Substitutions in a nanobody against a flagellar FliJ protein

The starting design is a 113-residue nanobody that lies across the helices of its target, a flagellar FliJ family protein from Lachnospiraceae, touching them with all three CDR loops and part of its framework.

Target sequence: MKKFFFSLDTVLNYKEQVLDGLKAEHARILAKVRECERTIETMEEEHRRCTIEFRNSRMSGMKICDIHTYENYLEALGIKIKKKYEELAKLQEKEEAKRNEVVEAKKKLPP

Starting nanobody: DVQLQASGGGSVQAGGSLRLSCVASQNIDSFKLMGWYRQVPGSQRERVALIFPWGTEYAGSVEGRFTISRDNAKNSIYLQMNNLKPEDSAVYYCRAGLRRSYWGQGTQVTVSS

Backbone model:
């Protein structure tokens, strides 16, 4: 009686520990996805703001060195934004895969 | 919810071309990250091509042969696939969204030698 009861409790506890670990991993990945999304939003807003500032300054007249400064900054920021979109896609793939692992682990537990 | 309908798959000989289409049930102007993925049975889906406001990105195995594009007026994205190889055979899926991802139904591409 105790032997069979103990063996069933051990299996259930193991499955619950596996599920809790997967949930924690998923939460960490999801946090990285959200941080990446916020970073993109911030960088896109900065790029838009600087684009407007550059156009307004050109209309008022600018030194050639200041034109190059704006152009170099906007190009560099655009490259950073592009790389962040690539990073986001990879994070979303990992998040989705881990979410599916959580769902599958839940199916192995009683309701 | 957004529904995505992928089409344009089929059978071609190696070296051939296909153009995949993915039509959204809604306006796609707000979707900043869209793309194409493919899956061979027994494997996970792999990223093929991405399109976003700052450019495009391709898997190394398809760069130079595939071109992703989008047409907001038609609520569509496309994948032009040139110089197809047998290893390109897979089910192709379109994906759209930023905070929530939406997937289309797959379209089969089969490339025979």
């Amino acid at each position: 009686m105790k032997k069979f009861f103990f063996s069933l409790d051990t299996v259930l506890n193991y499955k619950e520990q596996v599920l809790d670990g997967l949930k924690a991993e998923h939460a960490r990945i999801l946090a990285k996805v959200r941080e990446c999304e916020r970073t993109i939003e911030t960088m896109e807003e900065e790029h838009r703001r600087c684009t407007i500032e550059f156009r307004n300054s050109r209309m008022s007249g600018m030194k050639i060195c200041d034109i190059h400064t704006y152009e170099n900054y906007l190009e560099a920021l655009g490259i950073k934004i592009k790389k962040k979109y690539e990073e986001l896609a990879k994070l979303q793939e990992k998040e989705e895969a881990k979410r599916n692992e959580v769902v599958e682990a839940k199916k192995k537990l009683p309701p | 919810d957004v529904q995505l309908q992928a089409s344009g798959g089929g059978s071609v000989q190696a070296g051939g071309s296909l153009r995949l289409s993915c039509v959204a049930s809604q306006n796609i102007d707000s979707f900043k990250l869209m793309g194409w993925y493919r899956q061979v049975p027994g494997s996970q889906r792999e990223r093929v091509a991405l399109i976003f406001p700052w450019g495009t990105e391709y898997a190394g195995s398809v760069e130079g042969r595939f071109t992703i594009s989008r047409d907001n007026a038609k609520n569509s994205i496309y994948l032009q696939m040139n110089n197809l190889k047998p290893e390109d055979s897979a089910v192709y899926y379109c994906r759209a969204g930023l905070r929530r991802s939406y997937w289309g139904q797959g379209t089969q591409v089969t490339v025979s030698s």

All structures here are computed, and every effect on binding is a model's judgment of the interface, not a measurement. Residues are numbered sequentially along each chain, not by an antibody scheme.

The nanobody's Leu33, Leu50, Phe52, Trp54 and Leu98 cover a helical stretch that includes the target's Ile81, Lys82, Tyr85, Leu88 and Ala89. Around this patch, nanobody Lys32, Arg47 and Arg95 form salt bridges with target Glu44, Glu93 and Glu96, respectively. Each step is compared with the baseline, the best design so far.

The first step is K32R+F52Y+T56S, and the modelled interaction gets much weaker. In CDR1, Arg32 touches target Glu44 without the salt bridge that lysine makes. In CDR2, Tyr52 keeps phenylalanine's partners, while Ser56 loses a faint contact with target Lys82. The nanobody shifts, and its Tyr37 lets go of target Glu93. No single substitution can be blamed, and the starting design remains the baseline.

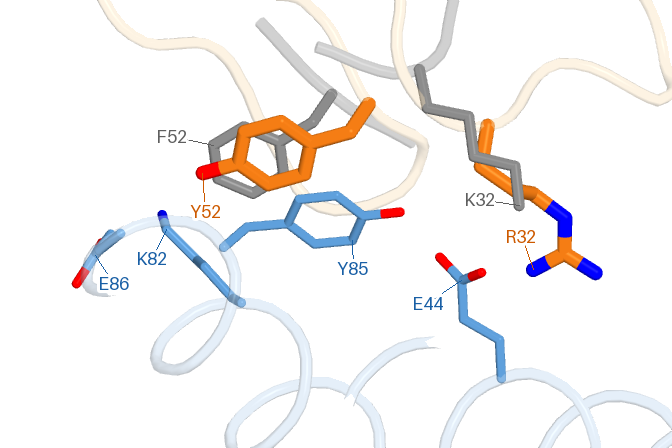
F52Y and K32R near target Glu44, Lys82, Tyr85 and Glu86, with old side chains gray, new ones orange and target residues blue. Throughout, dashed lines are the polar contacts of just the one model drawn; the text follows the consensus of the predictions, so the two can differ.

R95T, in CDR3, makes the nanobody far less likely to bind, by the model. Threonine is short and neutral, so it cannot replace arginine's salt bridge to target Glu96. That is a plausible cause, though the variant cannot be placed reliably on the target. Arg95 stays.

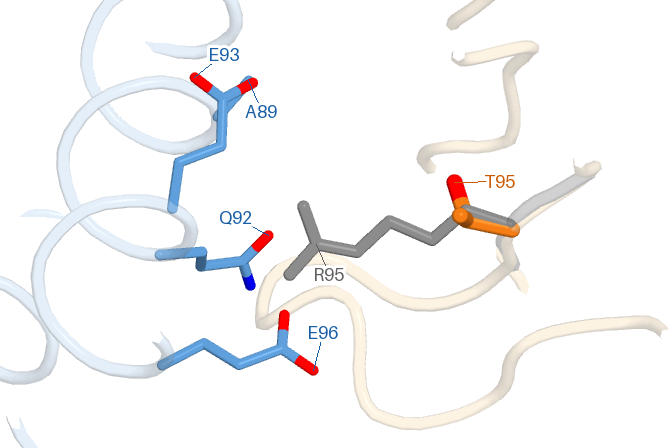
R95T laid onto the earlier design's pose, beside target Ala89, Gln92, Glu93 and Glu96.

With F31L, in CDR1, the modelled interaction gets stronger. Neither side chain holds a contact with the target, but in CDR3, Arg95 now meets target Gln92, Gly97 makes a backbone hydrogen bond to it, and Leu98 reaches target Tyr85. The effect seems indirect, perhaps through how the loops settle. F31L joins the baseline.

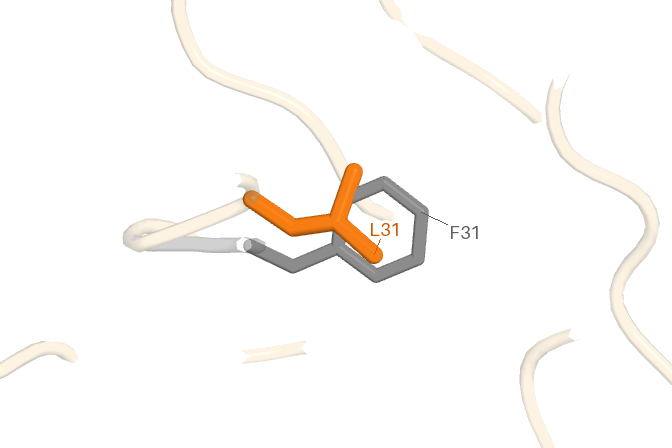
F31L, with no target residue close enough to draw.

S101V, in CDR3, leaves the modelled interaction about the same. Serine and valine both only graze target Gln92. Nanobody Leu33 and Leu50 lose some hydrophobic contacts at no evident cost, and the baseline is unchanged.

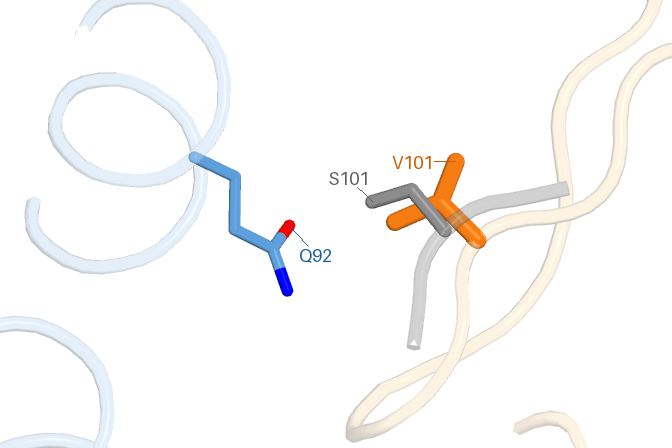
S101V beside target Gln92.

Next comes K32R alone, and the modelled interaction becomes much weaker. Arginine preserves the salt bridge to target Glu44, but nanobody Leu33 parts from target Leu88 and Ala89, and framework Tyr37 loses its hydrogen bond to target Glu93. Even with charge conserved, a larger side chain can apparently disturb the fit elsewhere. The baseline keeps lysine.

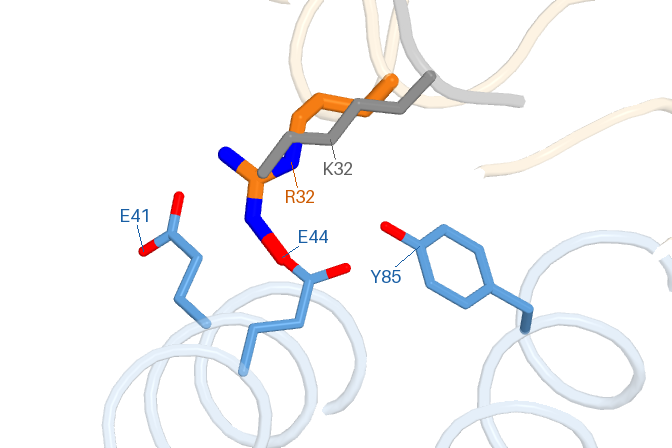
K32R near target Glu41, Glu44 and Tyr85.

After E57D, in CDR2, the nanobody is about as likely to bind, by the model. Either acid rests against target Glu86, so shortening the side chain leaves two negative charges together. The baseline stands.

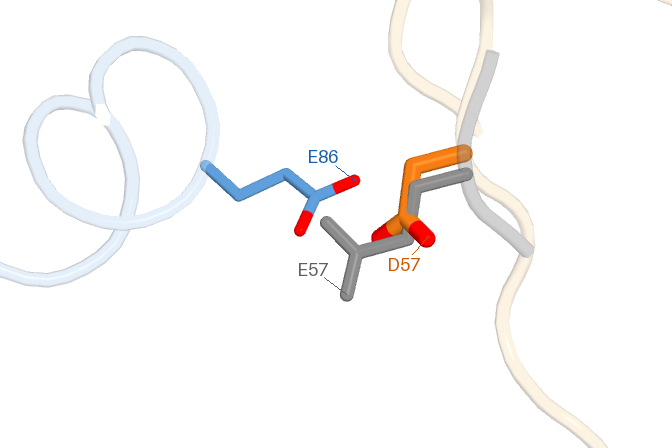
E57D beside target Glu86.

L33I, in CDR1, makes the modelled interaction much weaker. Leucine touches target Tyr85, Leu88 and Ala89, whereas isoleucine misses Ala89, and nanobody Leu50, Arg95 and Leu98 also lose contacts. Isoleucine is the same size but branches nearer the backbone, which suggests that shape matters here beyond hydrophobicity. Leucine is retained.

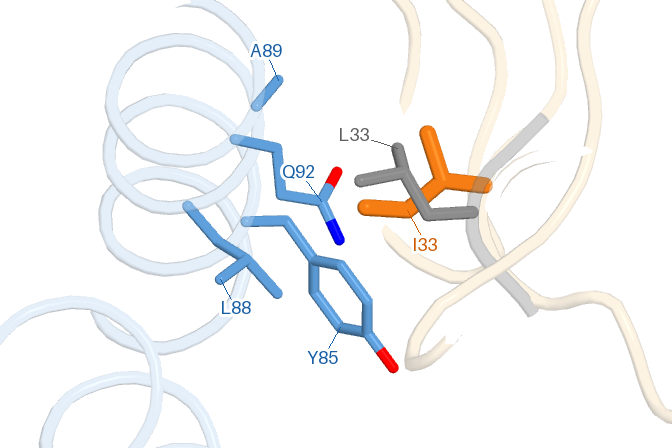
L33I facing target Tyr85, Leu88, Ala89 and Gln92.

With K32R+L98F+S101V, the nanobody is more likely to bind, by the model. In CDR3, Phe98 keeps leucine's contacts with target Tyr85, Leu88 and Gln92 and extends to Glu37, Ile40 and Glu41 on the neighboring helix. Nanobody Arg32 now pairs with both target Glu41 and Glu44 and hydrogen-bonds to Tyr85, while the new Val101 settles against target Gln92.

All three enter the baseline. Alone, K32R is harmful and S101V neutral, so context matters. The larger ring may support a fit that suits arginine, but L98F is not tested by itself.

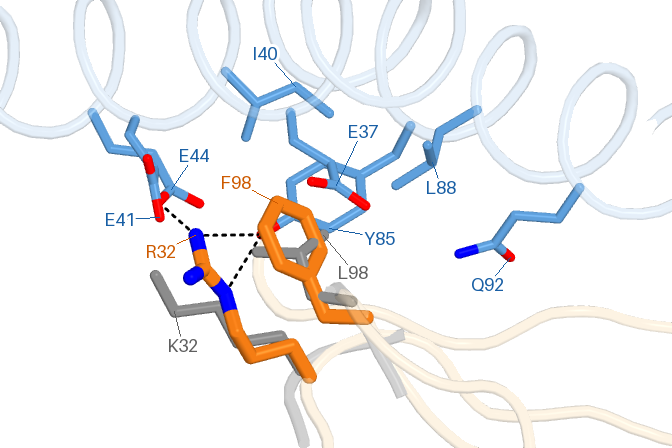
L98F and K32R among target Glu37, Ile40, Glu41, Glu44, Tyr85 and Leu88.

The next step is M34G+P53E+E57D, and the modelled interaction gets stronger. Position 34 in CDR1 has no lasting target contact before or after. In CDR2, Glu53 trades proline's light touch on target Tyr85 for a place near the like-charged Glu44, and Asp57 stays against target Glu86. Nanobody Leu50 regains target Ala89, but otherwise the contacts do not explain the gain. The three are carried forward together.

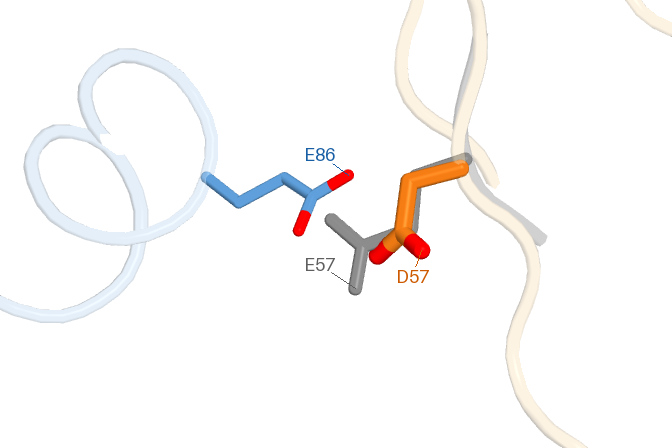
E57D next to target Glu86.

R32S+F52W+D57H makes binding less likely, by the model. The nanobody's short, neutral Ser32 gives up arginine's bonds to target Glu41, Glu44 and Tyr85, a likely source of the decline. Its Trp52 reaches the same target residues as phenylalanine, and its His57 replaces a charge repulsion with a hydrogen bond to target Glu86. The set is dropped.

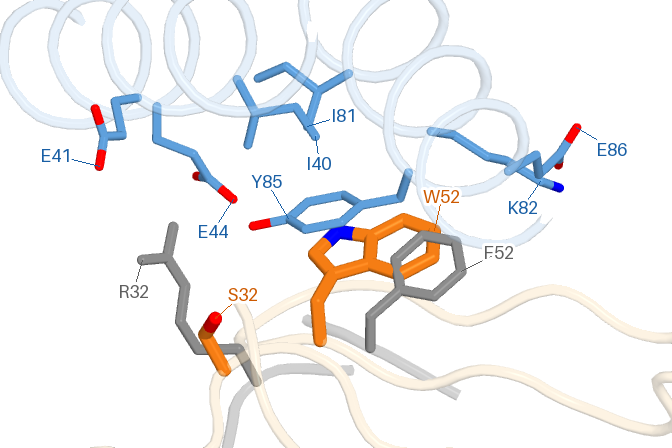
F52W and R32S near target Glu41, Glu44, Lys82 and Tyr85.

With I28L, in CDR1, the modelled interaction is essentially unchanged. Neither isomer engages the target, and a new backbone hydrogen bond between nanobody Arg99 and target Arg34 brings no clear benefit. Isoleucine stays.

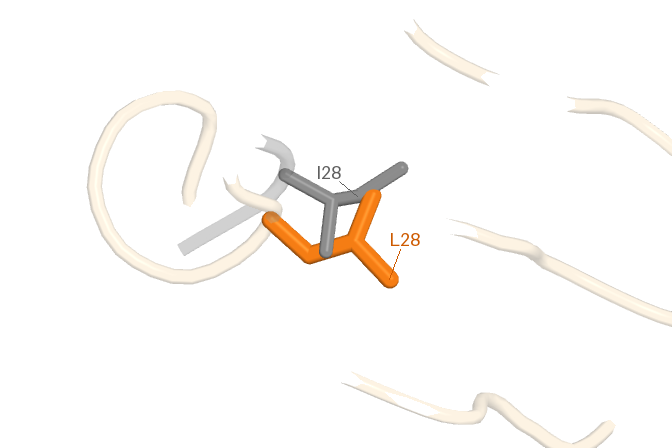
I28L, with no target residue near enough to show.

L50P+F52Y+F98D leaves the nanobody far less likely to bind, by the model. No reliable placement emerges, so any explanation rests on chemistry. Aspartate replaces the ring spanning the helices with a negative charge that would face target Glu37 and Glu41, and proline may distort the backbone where nanobody Leu50 meets target Ala89. None is kept.

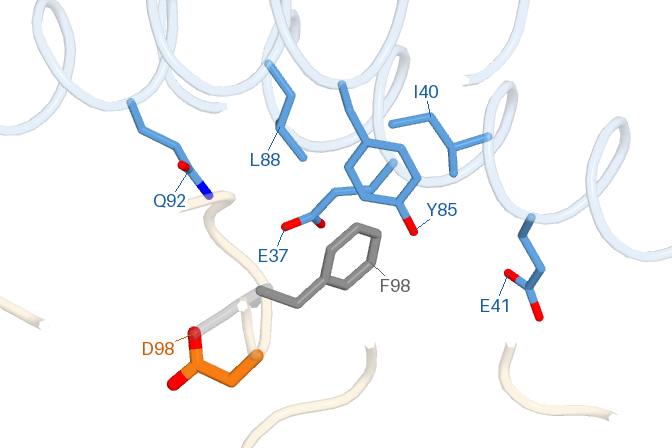
F98D with target Glu37, Ile40, Glu41, Tyr85, Leu88 and Gln92.

For T56F+D57N+R99N, the modelled interaction holds about level. Nanobody Phe56, like threonine, only brushes the target, and Asn57 hydrogen-bonds to target Glu86. In CDR3, Asn99 exchanges salt bridges with target Glu37 and Glu41 for a hydrogen bond to Glu37 and a backbone hydrogen bond with Arg34. Gains and losses may cancel, or these positions may simply be tolerant. The baseline does not change.

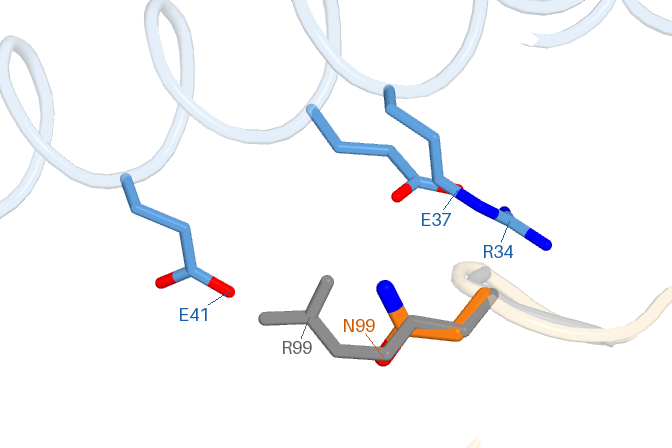
R99N near target Arg34, Glu37 and Glu41.

R32K+G34M+F98L restores three starting residues, and the modelled interaction gets weaker. Nanobody Lys32 holds only target Glu44, Leu98 holds only target Leu88, and Met34 stays out of contact. Framework Tyr37 also loses target Glu93. This fits the idea that Arg32 and Phe98 work well together, although the change at position 34 may contribute. The reversions are discarded.

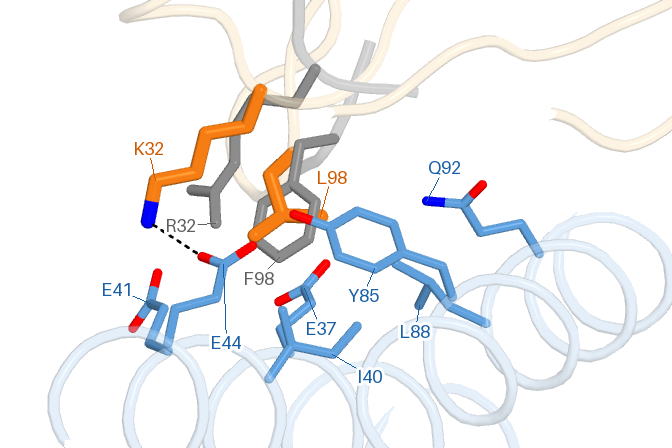
F98L and R32K among target Glu37, Ile40, Glu41, Glu44, Tyr85 and Leu88.

With W54N, in CDR2, binding is less likely, by the model. Tryptophan spreads over target Glu44, His47, Gly78, Ile81, Lys82 and Tyr85 and hydrogen-bonds to Glu44; of these, asparagine reaches only His47. A new salt bridge from nanobody Glu53 to target Arg48 apparently cannot make up for that lost surface. Tryptophan stays.

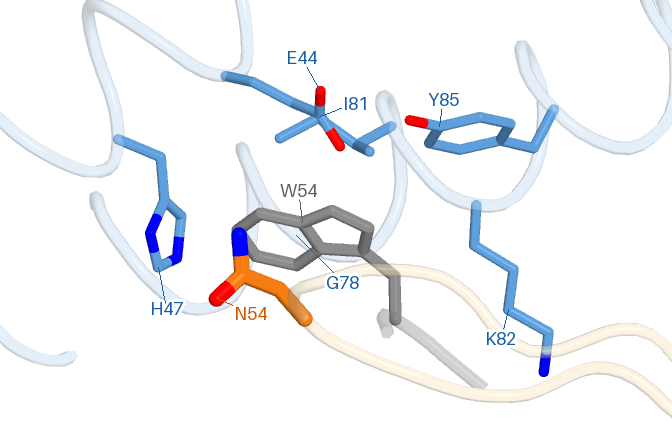
W54N facing target Glu44, His47, Gly78, Ile81, Lys82 and Tyr85.

W54H+D57H+R95H makes the modelled interaction weaker. Nanobody His54 still touches target Glu44, His47 and Ile81, but its smaller ring misses Gly78, Lys82 and Tyr85. The new His57 hydrogen-bonds to target Glu86, while His95 loses arginine's hydrogen bond to target Gln92. Either loss could matter, and the set is not adopted.

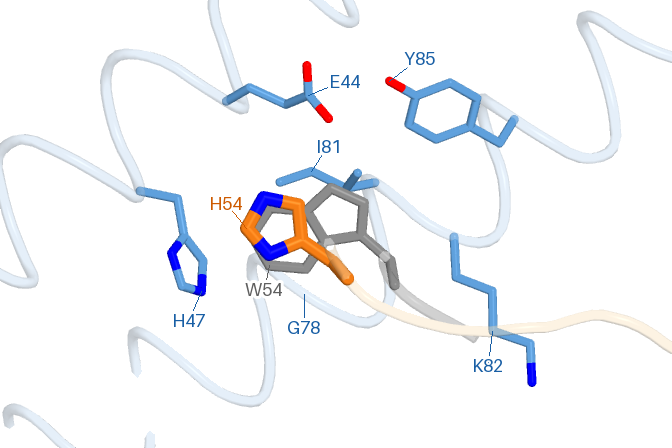
W54H beside target Glu44, His47, Gly78, Ile81, Lys82 and Tyr85.

After L33I+G55L+D57E, the modelled interaction is much weaker. In CDR2, Leu55 gains contact with target Ile81 and Lys82, and Glu57 forms a salt bridge to that lysine. However, nanobody Ile33 loses target Leu88 and Ala89, and the nanobody's Arg32 and Trp54 lose hydrogen bonds. L33I is the natural suspect given its effect alone, though replacing glycine could also strain the loop. The baseline stands.

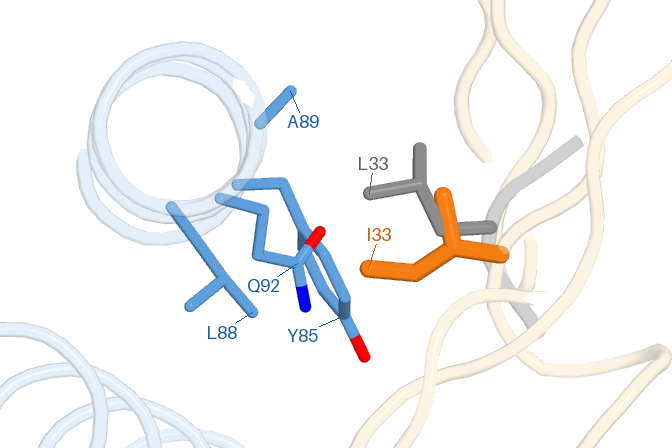
L33I near target Tyr85, Leu88, Ala89 and Gln92.

With R99K, the nanobody is about equally likely to bind, by the model. Lysine keeps the salt bridge to target Glu41 and still touches Glu37, though it no longer pairs with it. As with the asparagine variant, this position seems forgiving. Arginine is retained.

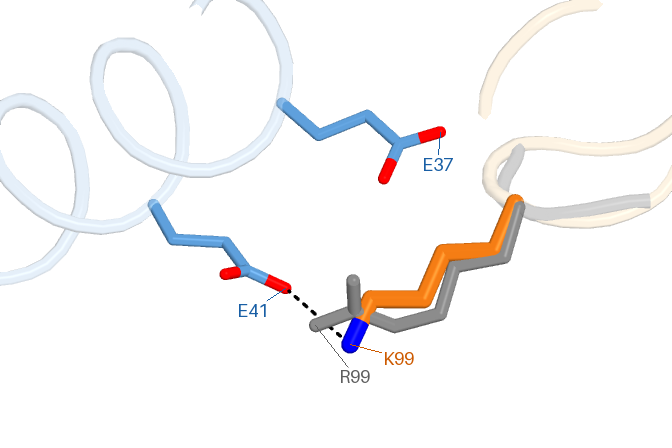
R99K beside target Glu37 and Glu41.

The best design overall carries F31L+K32R+M34G+P53E+E57D+L98F+S101V. By the model, it is far more likely to bind than the starting nanobody, and its interface is predicted with confidence.

Final nanobody: DVQLQASGGGSVQAGGSLRLSCVASQNIDSLRLGGWYRQVPGSQRERVALIFEWGTDYAGSVEGRFTISRDNAKNSIYLQMNNLKPEDSAVYYCRAGFRRVYWGQGTQVTVSS

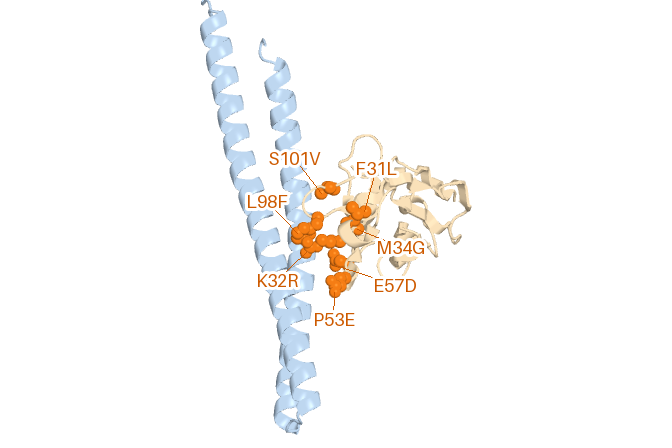
The whole final complex, with the target pale blue, the nanobody pale orange and side chains that differ from the start as orange spheres.

Against this target, the predictions favor large aromatic side chains that span both helices: nanobody Trp54 over target Glu44, His47, Ile81 and Tyr85, and nanobody Phe98 between target Ile40 and Leu88. The nanobody's Leu33, Leu50 and Phe52 complete the hydrophobic center, with leucine strongly preferred to isoleucine at 33.

Around that center, they favor positive charges and hydrogen-bond donors: nanobody Arg32 at target Glu41 and Glu44, framework Tyr37 and Arg47 at target Glu93, and nanobody Arg95 at target Gln92. Arginine at 32 is favored only in designs that also carry Phe98 and Val101. Nanobody positions 57 and 99 appear to accept several polar residues, and Leu31 helps without a direct contact. The predictions argue against shrinking Trp54 or replacing Arg95 with a short neutral residue and, on the evidence of combined substitutions, against serine at 32, proline at 50 or an acid at 98.